Reshaping a minibinder against sigma-70 region 2

The target was sigma-70 region 2 from Hydrogenobacter hydrogenophilus.

Target sequence: MLSFSAIHRIATRVAIKYPEYIRDEIYSAAVEGIVIALRRYDPTKGASIETFALAYAKGYAQKEWERWKKPFLSLDYEYESKDGTFTLAELLGKEDPELASVEYSSLVEKLAKEENEKKLLELLQEGHGIKECAKALGKSRVWVWKKLKKIKKRSQVLI

Starting minibinder: SNPPVEFTEEQVEELADQLLAKYAPDFSPKMKATVKKILKRLIRISKTENEAIELGVLLIQLFR

This is the structural model for those sequences.
Amino acid sequence: MLSFSAIHRIATRVAIKYPEYIRDEIYSAAVEGIVIALRRYDPTKGASIETFALAYAKGYAQKEWERWKKPFLSLDYEYESKDGTFTLAELLGKEDPELASVEYSSLVEKLAKEENEKKLLELLQEGHGIKECAKALGKSRVWVWKKLKKIKKRSQVLI
Amino acid sequence: SNPPVEFTEEQVEELADQLLAKYAPDFSPKMKATVKKILKRLIRISKTENEAIELGVLLIQLFR
């Protein structure tokens, strides 16, 4: 059995390794992993419950970080456009830049609420990284990450 | 539309609120907010409502 203080310590220890602006989300993912570990723990396999829970906390934290790091928008999320629904995986995997550009422009119009957000999404489509986006917009990398978090939340509710 | 089905976000929100109201009415508002974020994650990964409730109750008990 793990106490609250042990769970908090494990999740905090994992989450502190990640950038501050995502740390709350990483903490929540780490606790999720700990709960799953507690359901699956088998003491006959030799690892302590704390060691087993830490491994799950690390794995769930990393998966959450990878979702925020790449791709920016969920590749499997279905977006509505004028011509129906599509995923970013379909756009990014296609060799037809003309079609991909049209679908992405419709997505940008639904997700971006101001000019900086539009420019940010367009820079990402062109393959620029976070640092390049920040420089082009005259903003900090932290500003860019916070903006992307907001846009990602919008994309998750666009059904 | 019998379980198992993926929960909609509306269903996730409602179930999380229901679990807190039933099993953790005594948690502070700050603790409820923290636990609710984690409850919603557990509900989203659950294949049935019973699994979501089991995981949610376990989480609440661990946070006591």

Every structure here was computed, and every verdict on binding is a prediction from a modelled interface rather than a measurement.

We began with L55W, and the modelled interaction got far weaker. Leu55, in the binder's third helix, had rested against the target's Ile36 and Arg39. With tryptophan there, no reliable pose emerged, perhaps because the double ring needed more room than the site offered. The starting design remained the incumbent.

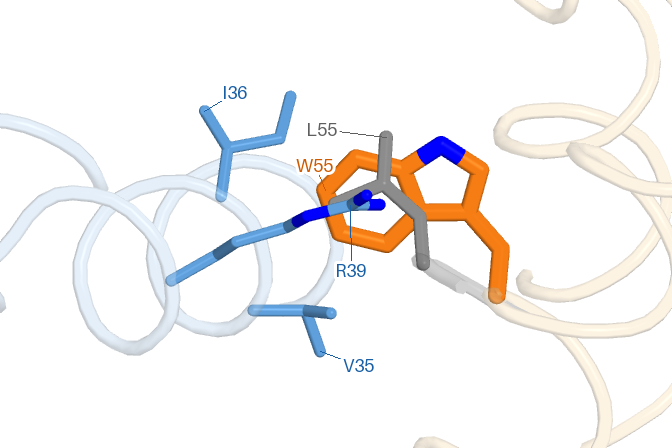
L55W near target Val35, Ile36 and Arg39, with the old side chain gray, the new one orange and target residues blue. Throughout, dashed lines are the polar contacts of just the one model drawn; the description keeps to bonds found in a majority of the models.

Trial 2, R41Y, was predicted to be severely damaging and was dropped. From the second helix, Arg41 had lain against the target's Ser28 and Ala29 and formed salt bridges with Glu32 and Glu64, despite the like charge of nearby Arg67. Tyrosine has no positive charge to offer those glutamates, which may explain why the variant could not be placed with confidence.

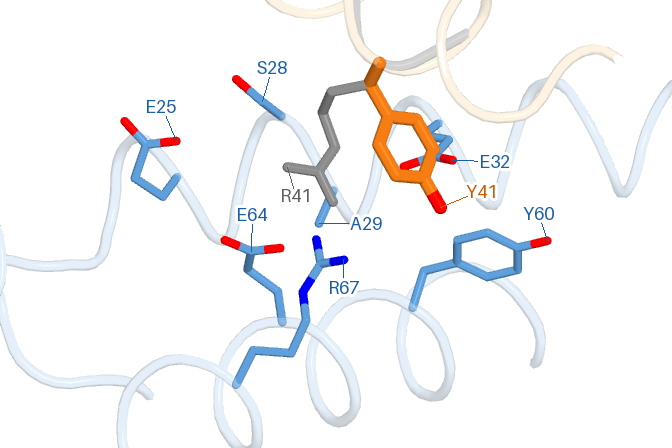
R41Y laid onto the earlier pose, among target Glu25, Ser28, Ala29, Glu32, Tyr60, Glu64 and Arg67.

Next came L59M, which underperformed badly in silico. Leu59, in the third helix, had touched the target's Val35, and swapping its branched side chain for a longer, more flexible one left the pose uncertain. That contact hardly explains so large a loss from so mild a substitution. Leucine stayed.

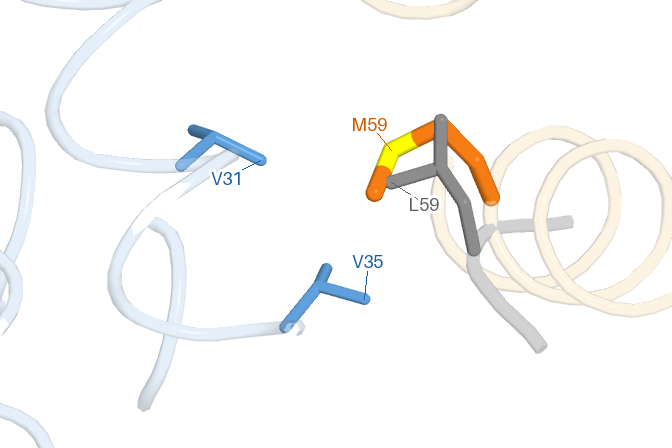
L59M beside target Val31 and Val35.

With L58F, the modelled interaction got stronger. Leu58, also in the third helix, had reached only the target's Arg39, whereas phenylalanine met Met1, Val35 and Leu38 as well. The broad ring probably covered a hydrophobic patch that leucine had left open. Although the binder's Arg44 now came near the similarly charged Lys153 of the target, this design became the incumbent.

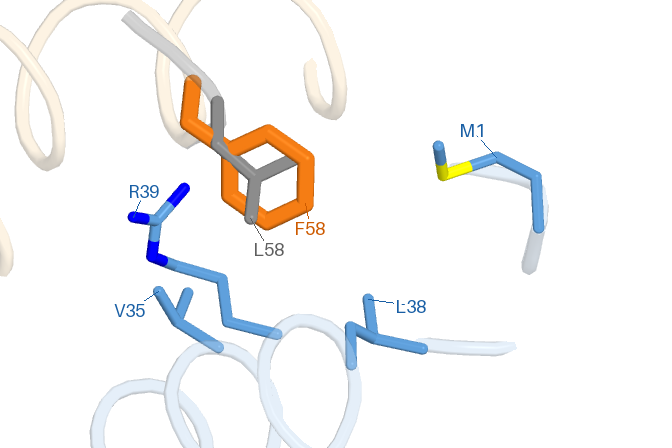
L58F with target Met1, Val35, Leu38 and Arg39.

Trial 5, K37I, was expected to reduce affinity sharply. Lys37, in the second helix, had paired with the target's Glu25 in the starting design and with Asp24 in the incumbent. Isoleucine can make no such salt bridge, a plausible reason why no dependable pose was found. We kept the lysine.

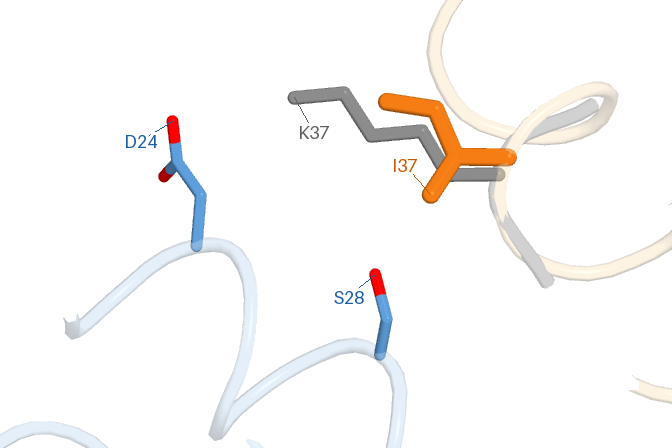
K37I near target Asp24 and Ser28.

The change E54D proved superior by the score and was carried forward. In the third helix, Glu54 had both leaned on the target's Arg39 and formed a salt bridge with it. Aspartate, one carbon shorter, kept the bridge without the packing, and binder Arg44 no longer sat close to target Lys153. Relief of that repulsion may have helped, as may holding the charge on a less flexible side chain.

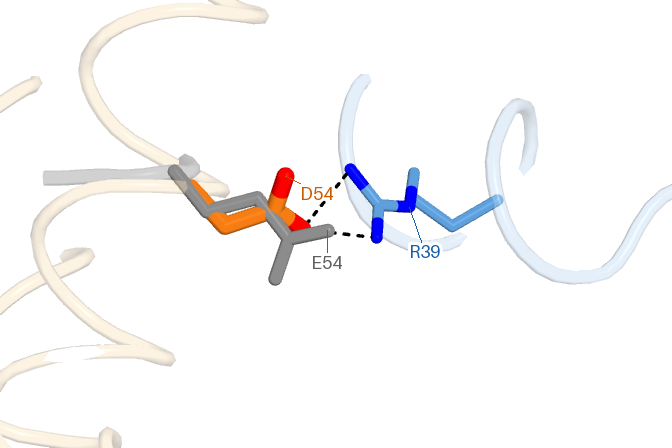
E54D facing target Arg39.

In trial 7, I45R was predicted to be advantageous. Ile45, in the second helix, had been touching the target's Ile36. Arginine preserved that contact, lay along Glu32 while forming a salt bridge with it, and hydrogen-bonded to Tyr60. Its hydrocarbon stem and charged tip apparently suited this mixed surface well enough to outweigh the proximity of target Arg40. It joined the incumbent.

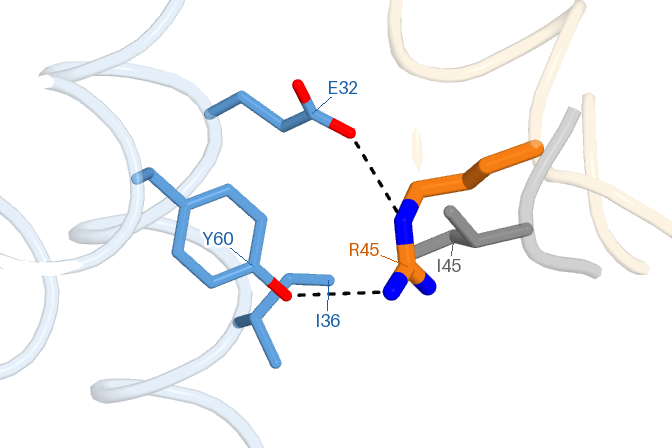
I45R with target Glu32, Ile36 and Tyr60.

Returning to position 58, F58W was far inferior by the score. Phenylalanine had nestled among the target's Met1, Val35, Leu38 and Arg39, but tryptophan yielded no trustworthy pose. The larger ring system presumably exceeded the space available, and Phe58 was retained.

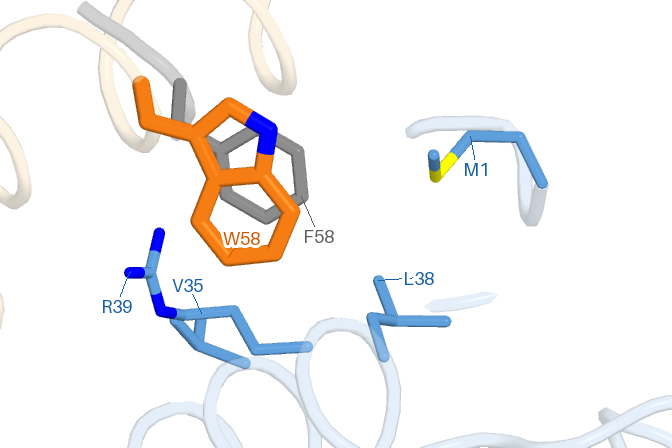
F58W amid target Met1, Val35, Leu38 and Arg39.

Trial 9, D54M, weakened the modelled interaction and was set aside. Methionine still touched the target's Arg39 but could not replace aspartate's salt bridge, and binder Arg45 also stopped packing against target Glu32. Opposite charge seemed more valuable at position 54 than nonpolar contact.

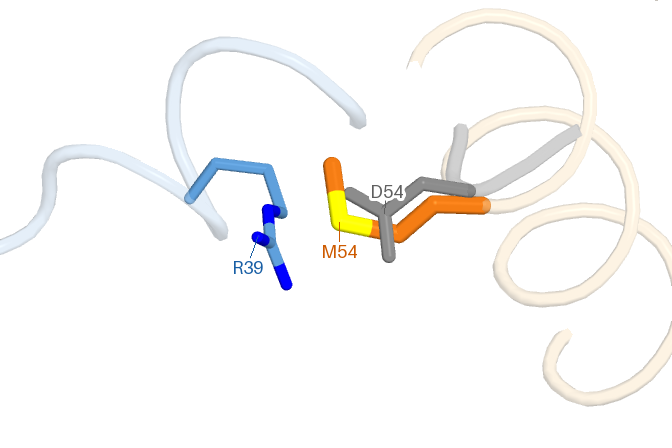
D54M beside target Arg39.

Then came E9F, which was predicted to be tolerated, leaving things about level. Glu9, in the first helix, had had no persistent partner on the target. Phenylalanine reached Gln156 and Val157 near the target's C-terminus, while binder Arg45 lost its packing against Glu32. The effects may have cancelled, or the new contacts may have mattered little. The incumbent stood.

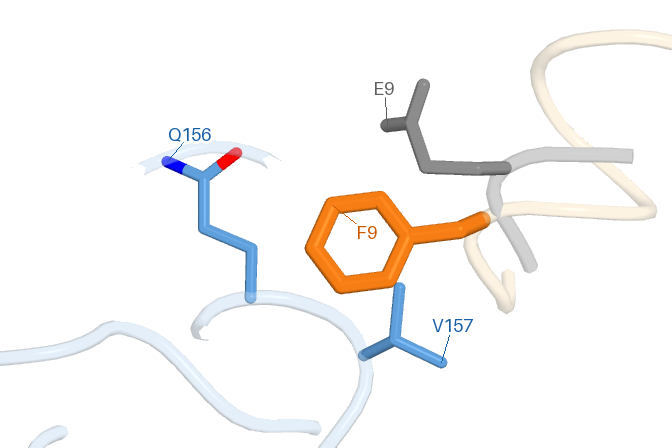
E9F near target Gln156 and Val157.

For F58A, the expectation was a steep fall in affinity. Alanine gave up the ring's contacts with the target's Met1, Val35 and Leu38 and only grazed Arg39. Binder Leu59 picked up Val35, but Leu62 lost Met1. A lone methyl group probably left the patch largely bare, and the change was discarded.

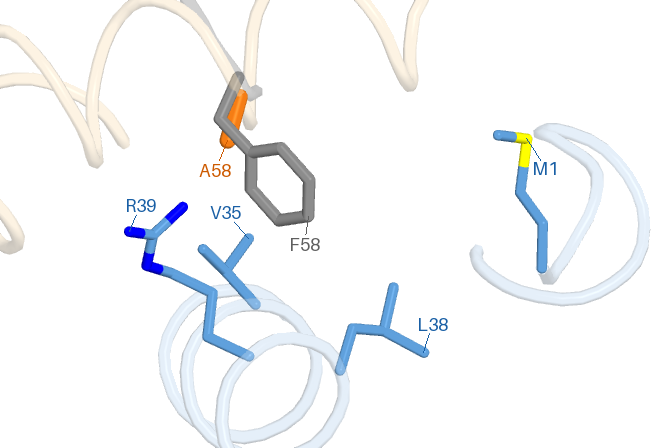
F58A with target Met1, Val35, Leu38 and Arg39.

In trial 12, F63I underperformed the incumbent in silico. Phe63, near the end of the third helix, had spanned the target's Phe4 and Val31, and isoleucine held only Phe4. Binder Leu55 gained contact with target Ile36, but that apparently did not make up for the shorter reach. Phenylalanine stayed.

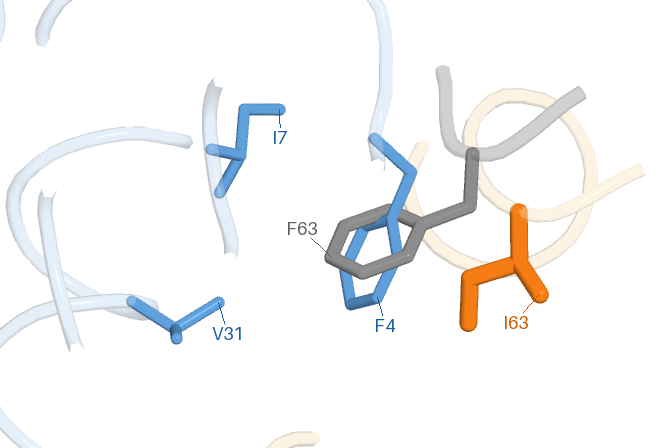
F63I near target Phe4, Ile7 and Val31.

The change P3E outperformed the incumbent in silico and took its place. Position 3 lies in the loop at the binder's N-terminus, where neither proline nor glutamate made lasting contact with the target. The contacts therefore do not explain the gain.

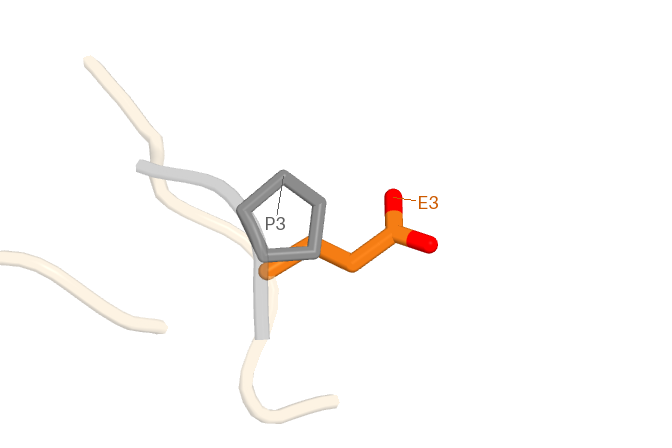
P3E, with no target residue close enough to be drawn.

Trial 14, F58Y, left the modelled interaction essentially unchanged. Tyrosine kept the contacts with the target's Val35, Leu38 and Arg39 but not with Met1. A single aromatic ring thus seemed to be what mattered, with the hydroxyl accommodated to no net benefit. Phe58 remained.

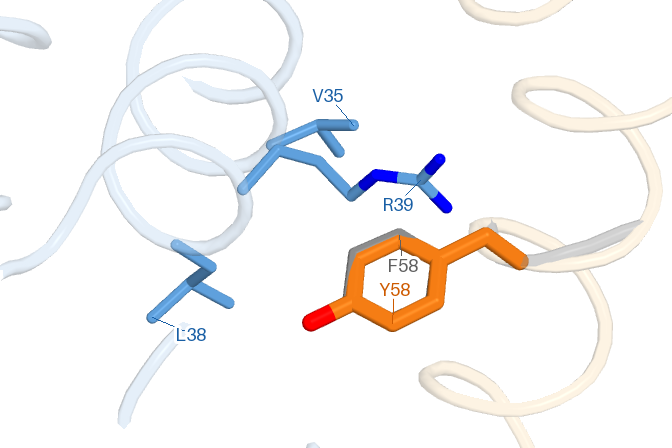
F58Y with target Val35, Leu38 and Arg39, the old binder laid onto the new pose.

With L42Y, the prediction was heavy damage. Leu42, in the second helix, had sat against the target's Glu32 and Val35, and the tyrosine variant had no convincing pose. A long, rigid side chain may have crowded the target's helix here, so leucine was kept.

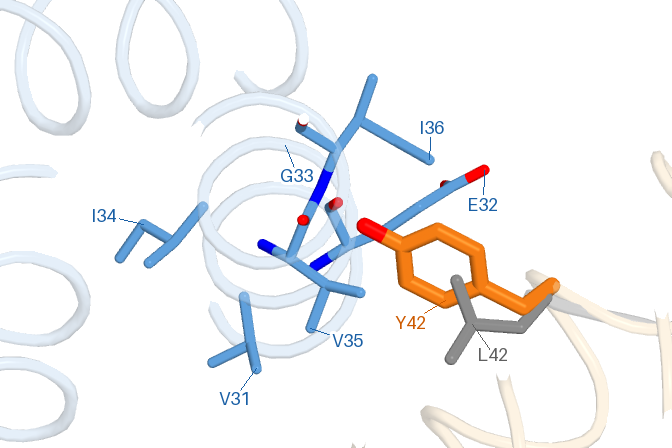
L42Y laid onto the earlier pose, beside target Val31, Glu32, Gly33, Ile34, Val35 and Ile36.

Trial 16, I38K, made the modelled interaction much weaker and was rejected. Ile38, one turn earlier in the same helix, had covered the target's Ser28 and Val31. With lysine, the binder's placement became unreliable. Burying a charge against those uncharged residues would likely be costly, even with acidic residues in the neighbourhood.

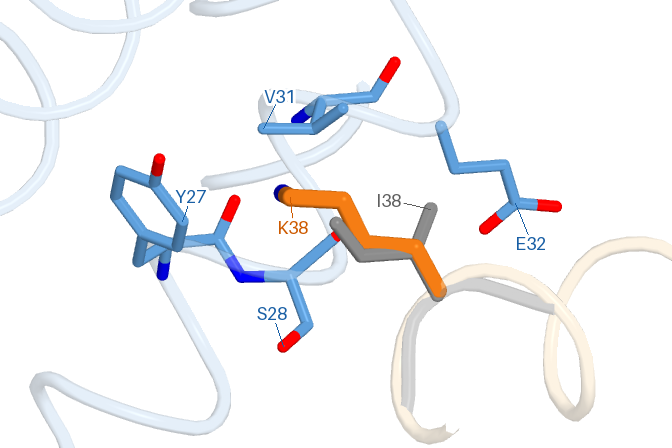
I38K laid onto the earlier pose, near target Tyr27, Ser28, Val31 and Glu32.

The change D54H was inferior by the score and was not kept. Aspartate's salt bridge to the target's Arg39 disappeared, and histidine found no steady partner instead. As with methionine, the missing negative charge was the likely cause.

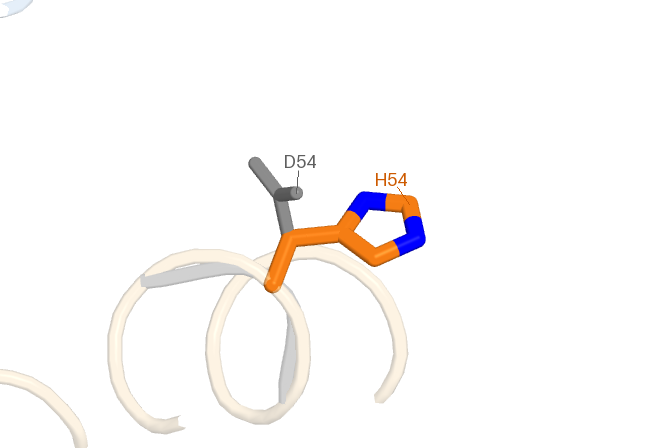
D54H, the old binder laid onto the new pose, with no target residue close enough to be drawn.

In trial 18, R41H was expected to reduce affinity greatly. Histidine still lay against the target's Ser28, Ala29 and Glu32, but a hydrogen bond to Glu32 replaced arginine's salt bridges to Glu32 and Glu64. The binder's neighbouring contacts shifted too. Arg45 switched its bridge from Glu32 to Glu64 and approached Arg67, Ile38 traded Ser28 for Tyr27, and Leu42 lost Val35. Together with the tyrosine result, this suggested that position 41 needed arginine's reach and charge, and Arg41 stayed.

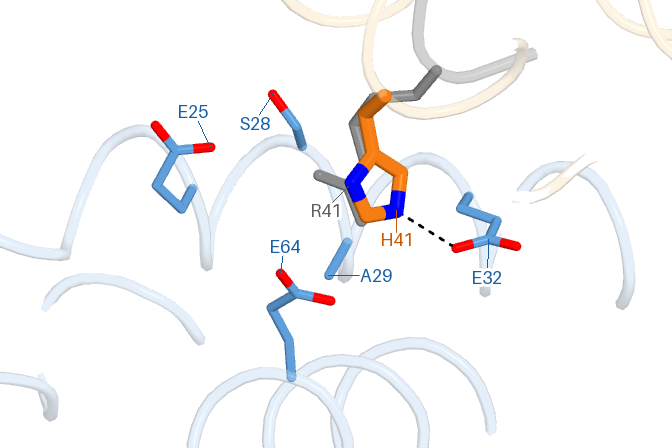
R41H among target Glu25, Ser28, Ala29, Glu32 and Glu64.

The best design overall carried P3E, I45R, E54D and L58F. It was far superior to the start by the score, and its interface was predicted with confidence.

Final sequence: SNEPVEFTEEQVEELADQLLAKYAPDFSPKMKATVKKILKRLIRRSKTENEAIDLGVFLIQLFR

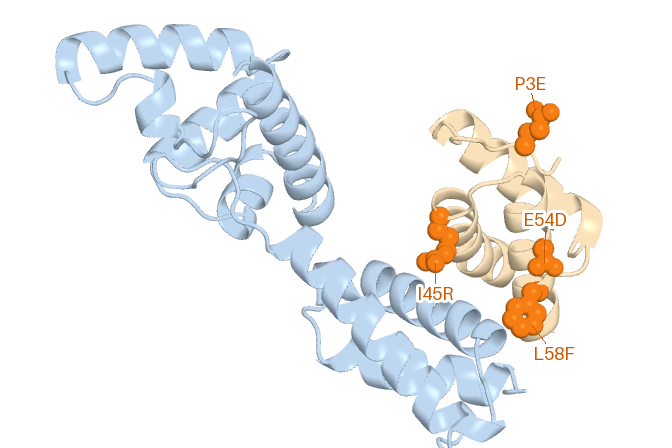
The whole final complex, with the target pale blue, the binder pale orange and the side chains that differ from the start as orange spheres.

So what did this target want? The predictions favored a fitted hydrophobic surface on the binder's second and third helices. Ile38 and Leu42 lay along the target helix bearing Ser28, Val31, Glu32 and Val35, and Leu55 rested on Arg39. Position 58 did best with a single aromatic ring, phenylalanine or tyrosine, over Val35, Leu38 and Arg39, and position 63 preferred phenylalanine to isoleucine across Phe4 and Val31. Binder Met31 and Leu62, never varied, added contacts near the target's N-terminus.

Around that surface, the predictions favored complementary charges: Lys37 for the target's Asp24, Arg41 for Glu32 and Glu64, Arg45 for Glu32, and an acid at position 54, preferably aspartate, for Arg39. They argued against neutralizing positions 37, 41 or 54, putting lysine at 38, forcing tyrosine into 42 or tryptophan into 55 or 58, and shrinking 58 to alanine. They also favored keeping Leu59 and adopting Glu3, for reasons the contacts left open.